User: The target is a rubrerythrin diiron-binding domain-containing protein from Sphingomonadales, possibly just one domain of it.

Target sequence: MTTVTLEPGMPQTIGEAFAHIGTVTAPTVTDIKVMCLVEAASKELYRATAANAENPAVADLLRTNGDEEFLHARRAAAVLKVLTGTDFTPPEADANPYLAGGAFPIGELTPEALRKLAQTEFDGETLYEGWAASIGNDEAAALLRANGKEETDHGNRLLQAAALLEG

My starting point is an 85-residue minibinder: MKLNPEEQLDPNDPEYKKLAKEIKKLAKKLGFEKAVTSSSTGLVELEKGGKVYFATAKEAKKFLEEDGGDDLINVPESVIEIPIN

Structure prediction before any mutation:
């Protein structure tokens, strides 16, 4: 299993990658590759956080979000296929350069931390809609909007998980 | 490939629910390892033989009926094919 190589111009760390893609309104092919890698890595955030959840309903909500993050990575790869005609394979955790130094830090499992993460997920819909509007290809836009709609679903599941922890 | 965003289906429509069930049943019958449908997106993800296939629900059913039993060498333009590891 070979780790995917970061291309020149790609952020070197997951934190830098999140910061960068959050500022992009008109993504390049490189930006979409970065998003693919980030989405694939985000599955590990949810998997690791779910492993620490004592409430099985909370764990299930988190795992559902994690599985959908990897689907977002596959849709980003499909966008790259549509735009360039070339394949880009979303990596599993052991091949993801943003996870190569170890797993994501485990997300804090408190109601307040989950609500903050929910807001990040809601902001993701706005980001994806902006990318879709700028991309200039209807098929790529549909894939990006699909990711965006699911970011709101993720945020709502995180609000549900937060409520379960409180109550 | 022709994903049409305006062909998304109402998740509460009984016809969509029937279509989604038929897609999952047919995909399983034809040996697809995974079939994900989504009412919020109207897209379908199918997995078989180290490949993932994306289509609208309507095109996914047509794909499964017409091509899903073959080696999938000739994938219609309405379907996006990507490799997985």
């Amino acid at each position: 299993m070979t780790t995917v190589t970061l291309e020149p111009g790609m952020p070197q760390t997951i934190g830098e990658a999140f910061a960068h893609i959050g500022t992009v309104t008109a993504p390049t092919v490189t930006d979409i590759k970065v998003m693919c890698l980030v989405e694939a890595a985000s599955k590990e955030l949810y998997r690791a956080t779910a492993a620490n959840a004592e409430n099985p309903a909370v764990a299930d909500l988190l795992r559902t979000n994690g599985d959908e993050e990897f689907l977002h990575a596959r849709r980003a790869a499909a966008v790259l296929k549509v735009l360039t005609g070339t394949d880009f394979t979303p990596p599993e955790a052991d091949a993801n350069p943003y996870l190569a130094g170890g797993a994501f830090p485990i997300g804090e499992l408190t109601p307040e931390a989950l609500r903050k993460l929910a807001q990040t997920e809601f902001d993701g819909e706005t980001l994806y809609e902006g990318w879709a509007a700028s991309i200039g290809n209807d098929e790529a836009a549909a894939l990006l909007r699909a990711n965006g709609k699911e970011e709101t679903d993720h945020g709502n599941r995180l609000l549900q998980a937060a409520a379960l922890l409180e109550g | 490939m022709k994903l049409n965003p305006e062909e998304q289906l109402d998740p509460n429509d009984p016809e969509y629910k029937k279509l989604a069930k038929e897609i999952k049943k047919l995909a399983k019958k034809l040996g697809f390892e995974k079939a994900v449908t989504s009412s919020s997106t109207g897209l379908v993800e199918l997995e078989k033989g180290g490949k993932v296939y994306f289509a609208t629900a309507k095109e996914a059913k047509k794909f499964l009926e017409e091509d899903g039993g073959d080696d999938l060498i000739n994938v219609p333009e309405s379907v996006i094919e990507i490799p997985i590891n």

What is the site like?

Model: It is mostly helical. The binder's strands lie against target L71, R74, R75, A78, K81 and V82, a mix of hydrophobic and basic side chains, while its loops reach target L143, A146 and E150. All structures and binding outcomes here are computed predictions, not measurements.

User: Evaluate how L3->A affects the starting binder.

Model: It probably outperforms the start, and becomes the current lead. Binder L3, in a loop, rests on target L143, whereas alanine only grazes target D138. Losing that contact does not explain the gain.

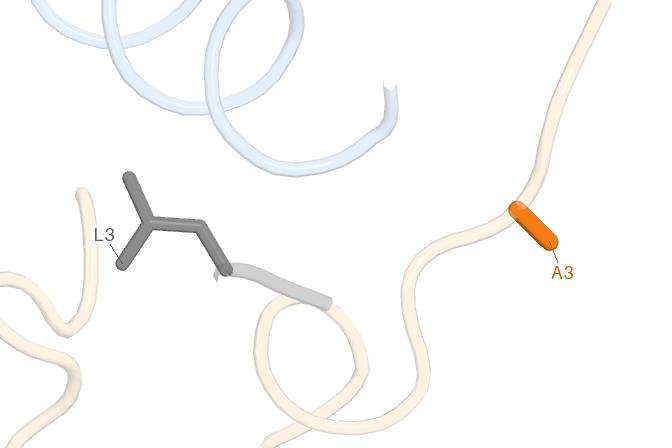
L3->A, with the old binder overlaid on the new pose; close-ups show old side chains gray, new ones orange and target residues blue, though none is near enough here. These views use one predicted model apiece and draw its polar contacts as dashes; the description keeps to bonds found in a majority of the models.

User: True or false: relative to the current lead, L43->F would favor binding.

Model: False; it is predicted to disfavor binding strongly. On the binder's second strand, L43 packs against target L143 and A146. Phenylalanine trades A146 for A142, and binder E45 loses target L71, suggesting that the ring shifts the fit.

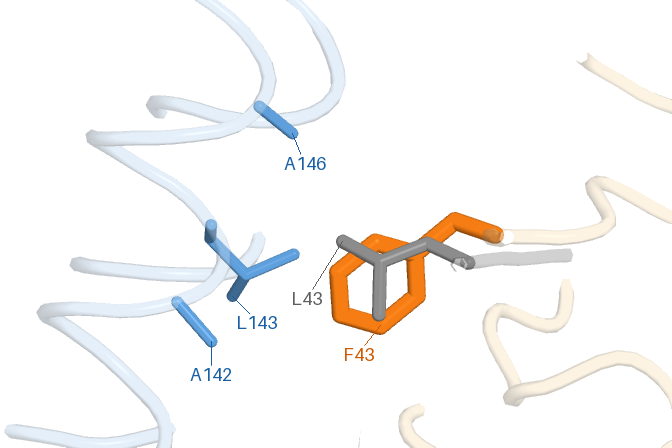
L43->F beside target A142, L143 and A146.

User: Would you expect E45->R/E47->R/F54->M to destabilise the complex?

Model: Yes, it is likely destabilised. The binder's second-strand E45 and E47 lose their salt bridges to target R75 and R74. In a different pose, binder R45 pairs with target E139, R47 has no steady partner, and M54 lies on target E139 and L143. Charge reversal opposite arginines is a plausible cause, though no edit is isolated.

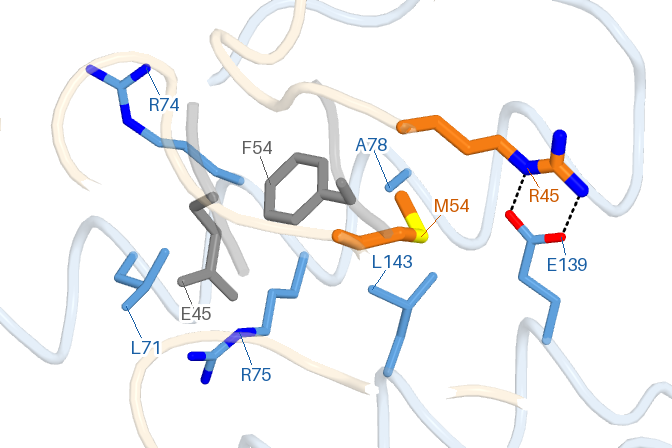
F54->M and E45->R with target L71, R74, R75, A78, E139 and L143.

User: Does E45->D disrupt association with the target?

Model: Yes, severely in the prediction, which finds no reliable pose. Binder E45 leans on target L71 and pairs with R75. Aspartate keeps the charge but is one carbon shorter, so reach may matter.

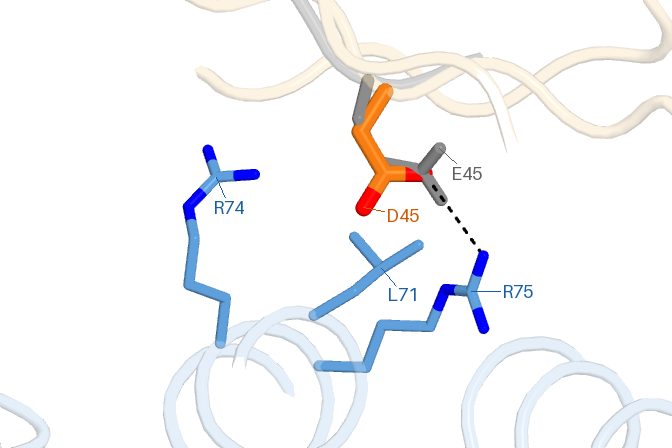
E45->D near target L71, R74 and R75.

User: In your opinion, does F54->W push affinity up or down?

Model: Predicted affinity goes sharply down. Binder F54, on the third strand, sits against target R74, R75 and A78. With tryptophan the binder has no dependable placement, perhaps because the double ring needs too much room.

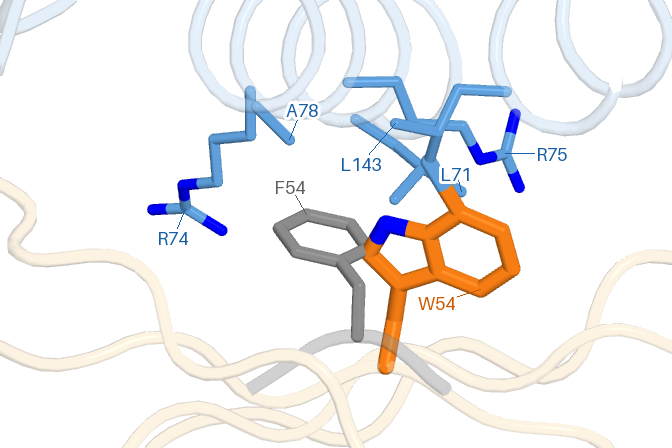
F54->W with target L71, R74, R75, A78 and L143.

User: Is L43->M likely to strengthen binding?

Model: No, it probably weakens it. Methionine keeps target L143 but loses A146. Together with the phenylalanine mutant, this suggests that leucine's compact, branched shape matters beyond being hydrophobic.

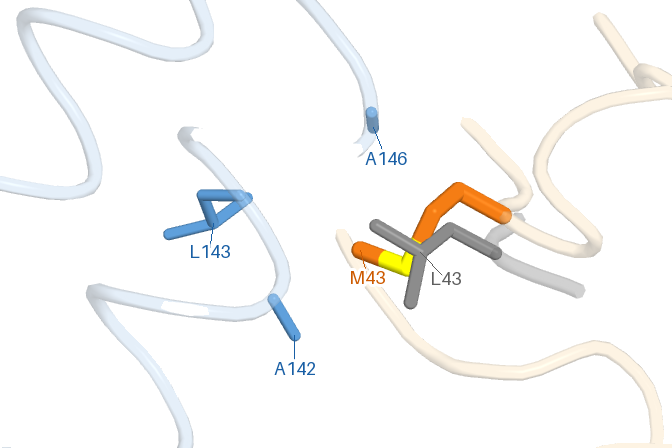
L43->M beside target A142, L143 and A146.

User: How does T41->S compare with the current lead?

Model: It probably underperforms. Either residue in this binder loop touches target A146, so the contacts leave the loss unexplained. Threonine's extra methyl may give a snugger fit.

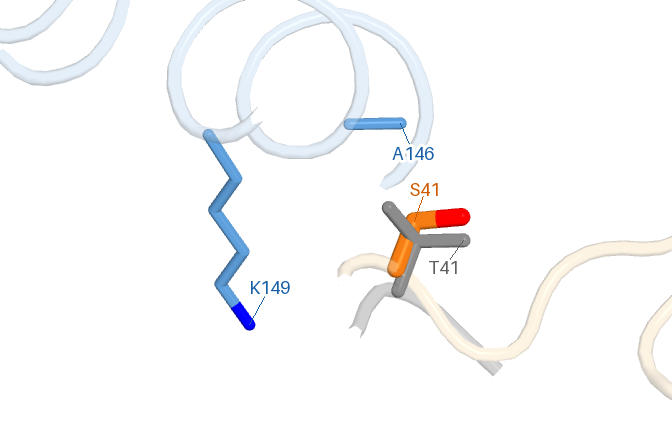
T41->S near target A146 and K149.

User: True or false: E7->Q would favor binding.

Model: False; it is expected to disfavor binding. The edit removes a negative charge from a binder loop, but neither residue steadily touches the target, so the contacts offer no reason.

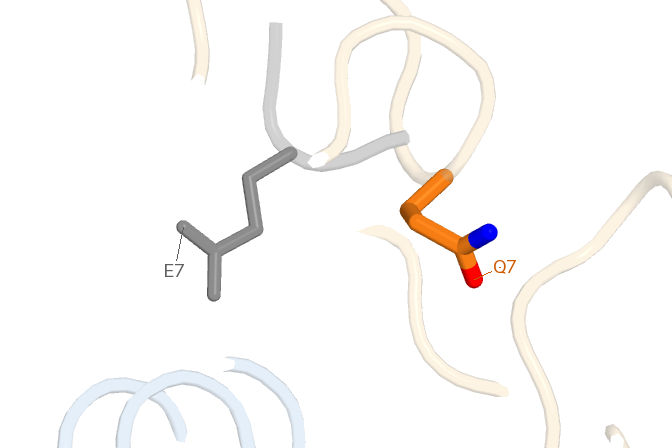
E7->Q, with the old binder overlaid on the new pose and no target residue close enough to draw.

User: Would I84->F destabilise the complex?

Model: Yes, it is likely destabilised, and substantially. Binder I84, in the terminal loop, only brushes target R74 and T89. Phenylalanine settles against R74, yet that closer contact brings no benefit; its bulk may be awkward here.

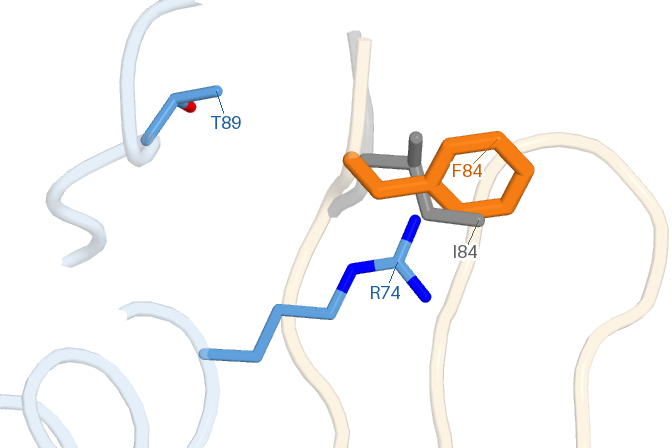
I84->F near target R74 and T89.

User: Does N4->R/L43->F/P83->D disrupt association?

Model: Yes, modelled association suffers. Binder position 4 stays clear of the target, and F43 touches target A142 and A146 but loses L143. Replacing binder P83, which rests on target D87, adds backbone hydrogen bonds to D87 and T89 but puts two negative charges together. The loss is milder than with L43->F alone, so the other edits may partly compensate.

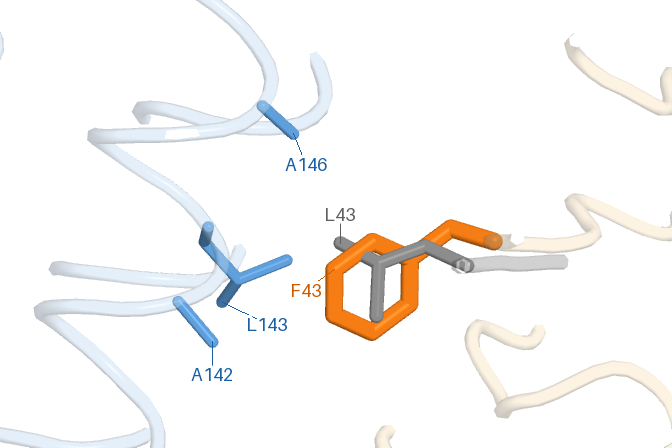
L43->F in this triple mutant, beside target A142, L143 and A146.

User: What is your view of M1->W/E77->H/I82->D: affinity up or down?

Model: Far down, by prediction, with no trustworthy pose. Binder M1 and E77 have little or no target contact in the current lead, whereas I82, on the fourth strand, nestles against target R74, A77, A78 and K81. Putting a charge into that hydrophobic contact is the likeliest problem, though the edits are not separated.

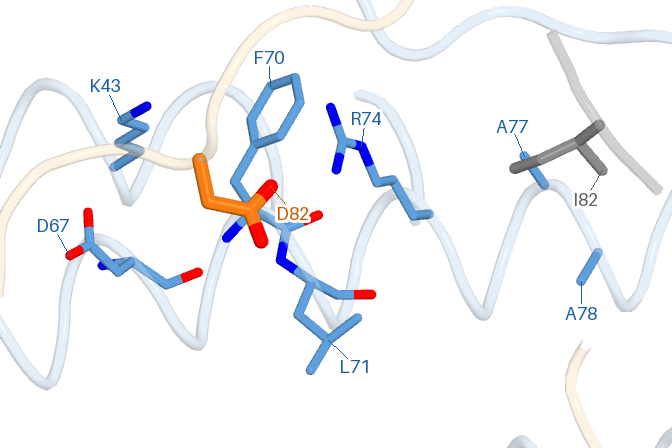
I82->D overlaid on the earlier pose, with target residues including R74, A77 and A78.

User: Is E47->A/I80->L/I84->A likely to strengthen binding?

Model: No, it probably weakens it greatly. Binder A47 cannot form the salt bridge to target R74, L80 keeps target A78 and V82 but loses K81, and A84 merely skims target T89. Binder I82 also loses target A77. Several small losses may add up.

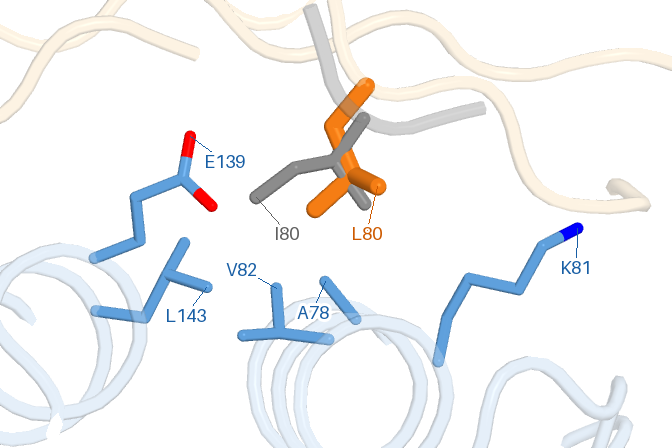
I80->L with target A78, K81, V82, E139 and L143.

User: Evaluate K2->R/F54->I/I84->V against the current lead.

Model: It probably outperforms it by a wide margin, and becomes the current lead. Binder position 2 remains without a steady contact. I54 only grazes target R74, A78 and L143, while V84 now rests on R74. Binder V36 gains target L71, E45 moves its packing from L71 to R74, and P83 gains T89, although binder I82 loses target K81. Smaller side chains may let the sheet seat better, but no single edit can be credited.

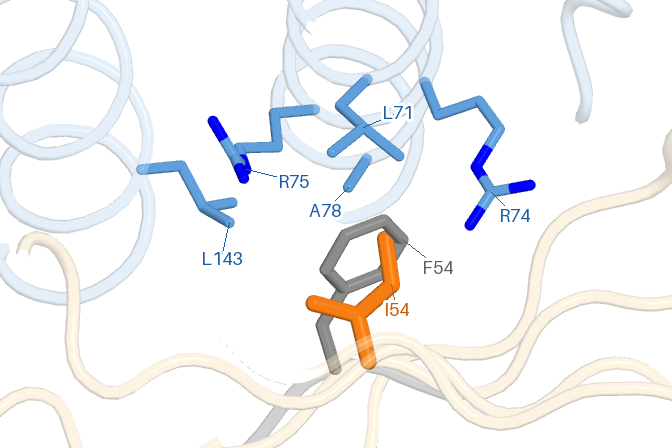
F54->I with target L71, R74, R75, A78 and L143.

User: True or false: on this new lead, E45->D would favor binding.

Model: False; it is predicted to disfavor binding. Binder E45 now bridges both target R74 and R75, while aspartate hardly reaches L71 and R74. A new backbone hydrogen bond from binder S40 to target K149 apparently cannot make up for that.

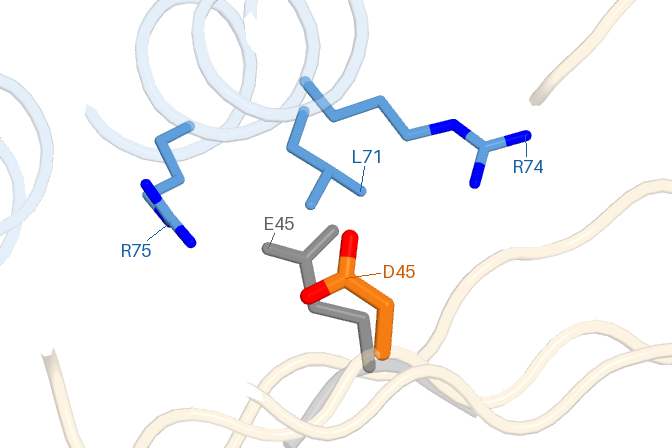
E45->D on the updated lead, near target L71, R74 and R75.

User: Would you expect A35->M/V36->E/E45->D to destabilise the complex?

Model: No, stability likely stays about the same, and the current lead stands. On the binder's first strand, position 35 still lacks a steady contact and E36 keeps target L71. D45 bridges only target R74. Binder S38 and S39 gain hydrogen bonds to target R75 and E68 respectively, while binder L43 and V84 lose packing. The new bonds may offset the shorter acid.

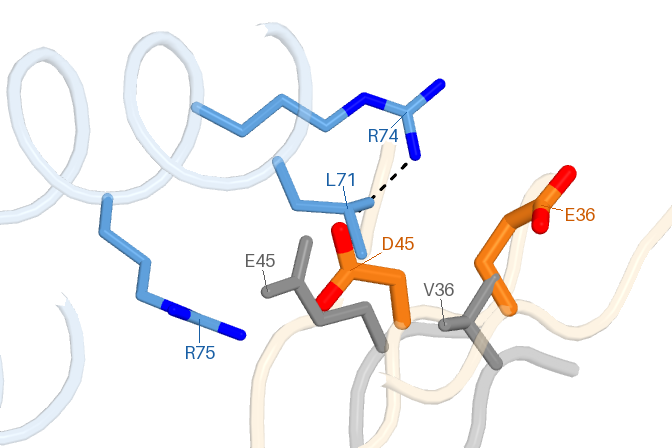
E45->D and V36->E near target L71, R74 and R75.

User: Does E59->G disrupt association?

Model: No, predicted association is essentially unaffected, so the edit is not kept. Glycine can loosen a helix, but this position in the binder's second helix has no steady target contact either way.

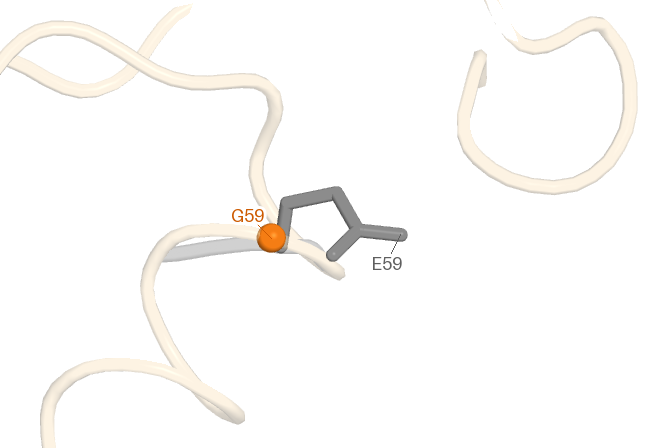
E59->G, with no target residue close enough to draw.

User: Would you say V36->K/E47->V/E77->P pushes affinity up or down?

Model: Steeply down, the prediction suggests. Binder K36 still touches target L71, and position 77 still just brushes target E139. V47 gives up the salt bridge to target R74, binder E45 loses R74 too, and binder P83 loses target T89. Removing an acid and adding a base near the arginines plausibly hurts, though the edits share the result.

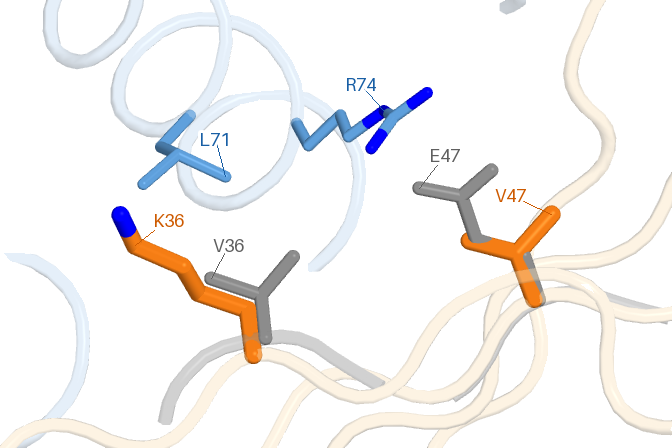
V36->K and E47->V near target L71 and R74.

User: Is E81->D likely to strengthen binding?

Model: No, it is probably neutral, and the current lead stays. This fourth-strand binder residue keeps its backbone hydrogen bond to target K81 and adds a salt bridge to it. An exposed ion pair may gain little in competition with water.

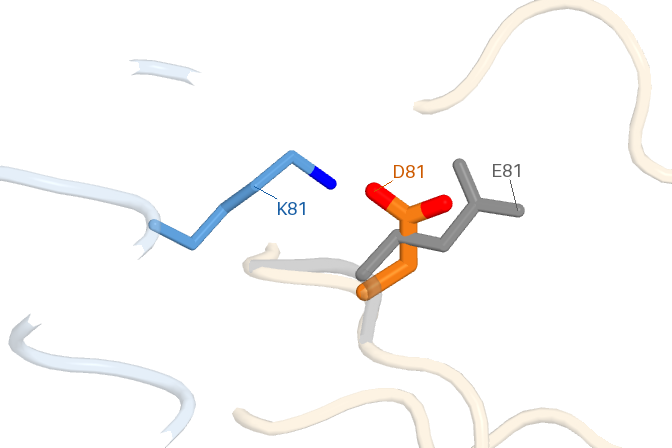
E81->D beside target K81.

User: Which design comes out best overall?

Model: The one carrying K2->R/L3->A/F54->I/I84->V, with a confidently modelled interface and predicted binding far better than the start's.

Final sequence: MRANPEEQLDPNDPEYKKLAKEIKKLAKKLGFEKAVTSSSTGLVELEKGGKVYIATAKEAKKFLEEDGGDDLINVPESVIEIPVN

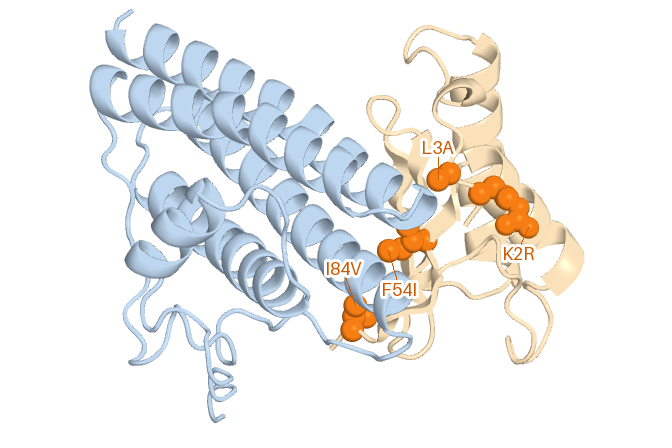
The whole final complex, with the target pale blue, the binder pale orange and side chains that differ from the start as orange spheres.

User: What does this target want from a binder?

Model: The predictions favor glutamates at binder 45 and 47, facing target R74 and R75, next to a hydrophobic patch in which binder I80 and I82 cover target A77, A78 and V82. The best design also has binder V36 on target L71, a backbone hydrogen bond from binder 81 to target K81, and binder P83 on target D87 and T89. Near target A146, the predictions prefer threonine at binder 41 and leucine at 43. Alanine suits binder 3, and modest branched residues appear to suit 54 and 84, though those two succeed only in a combined mutant.

They argue against phenylalanine at binder 43 or 84, tryptophan at 54, and shortening 45 without compensation. Combined mutants also caution against removing or reversing the acids at 45 and 47, or placing a charge at 82.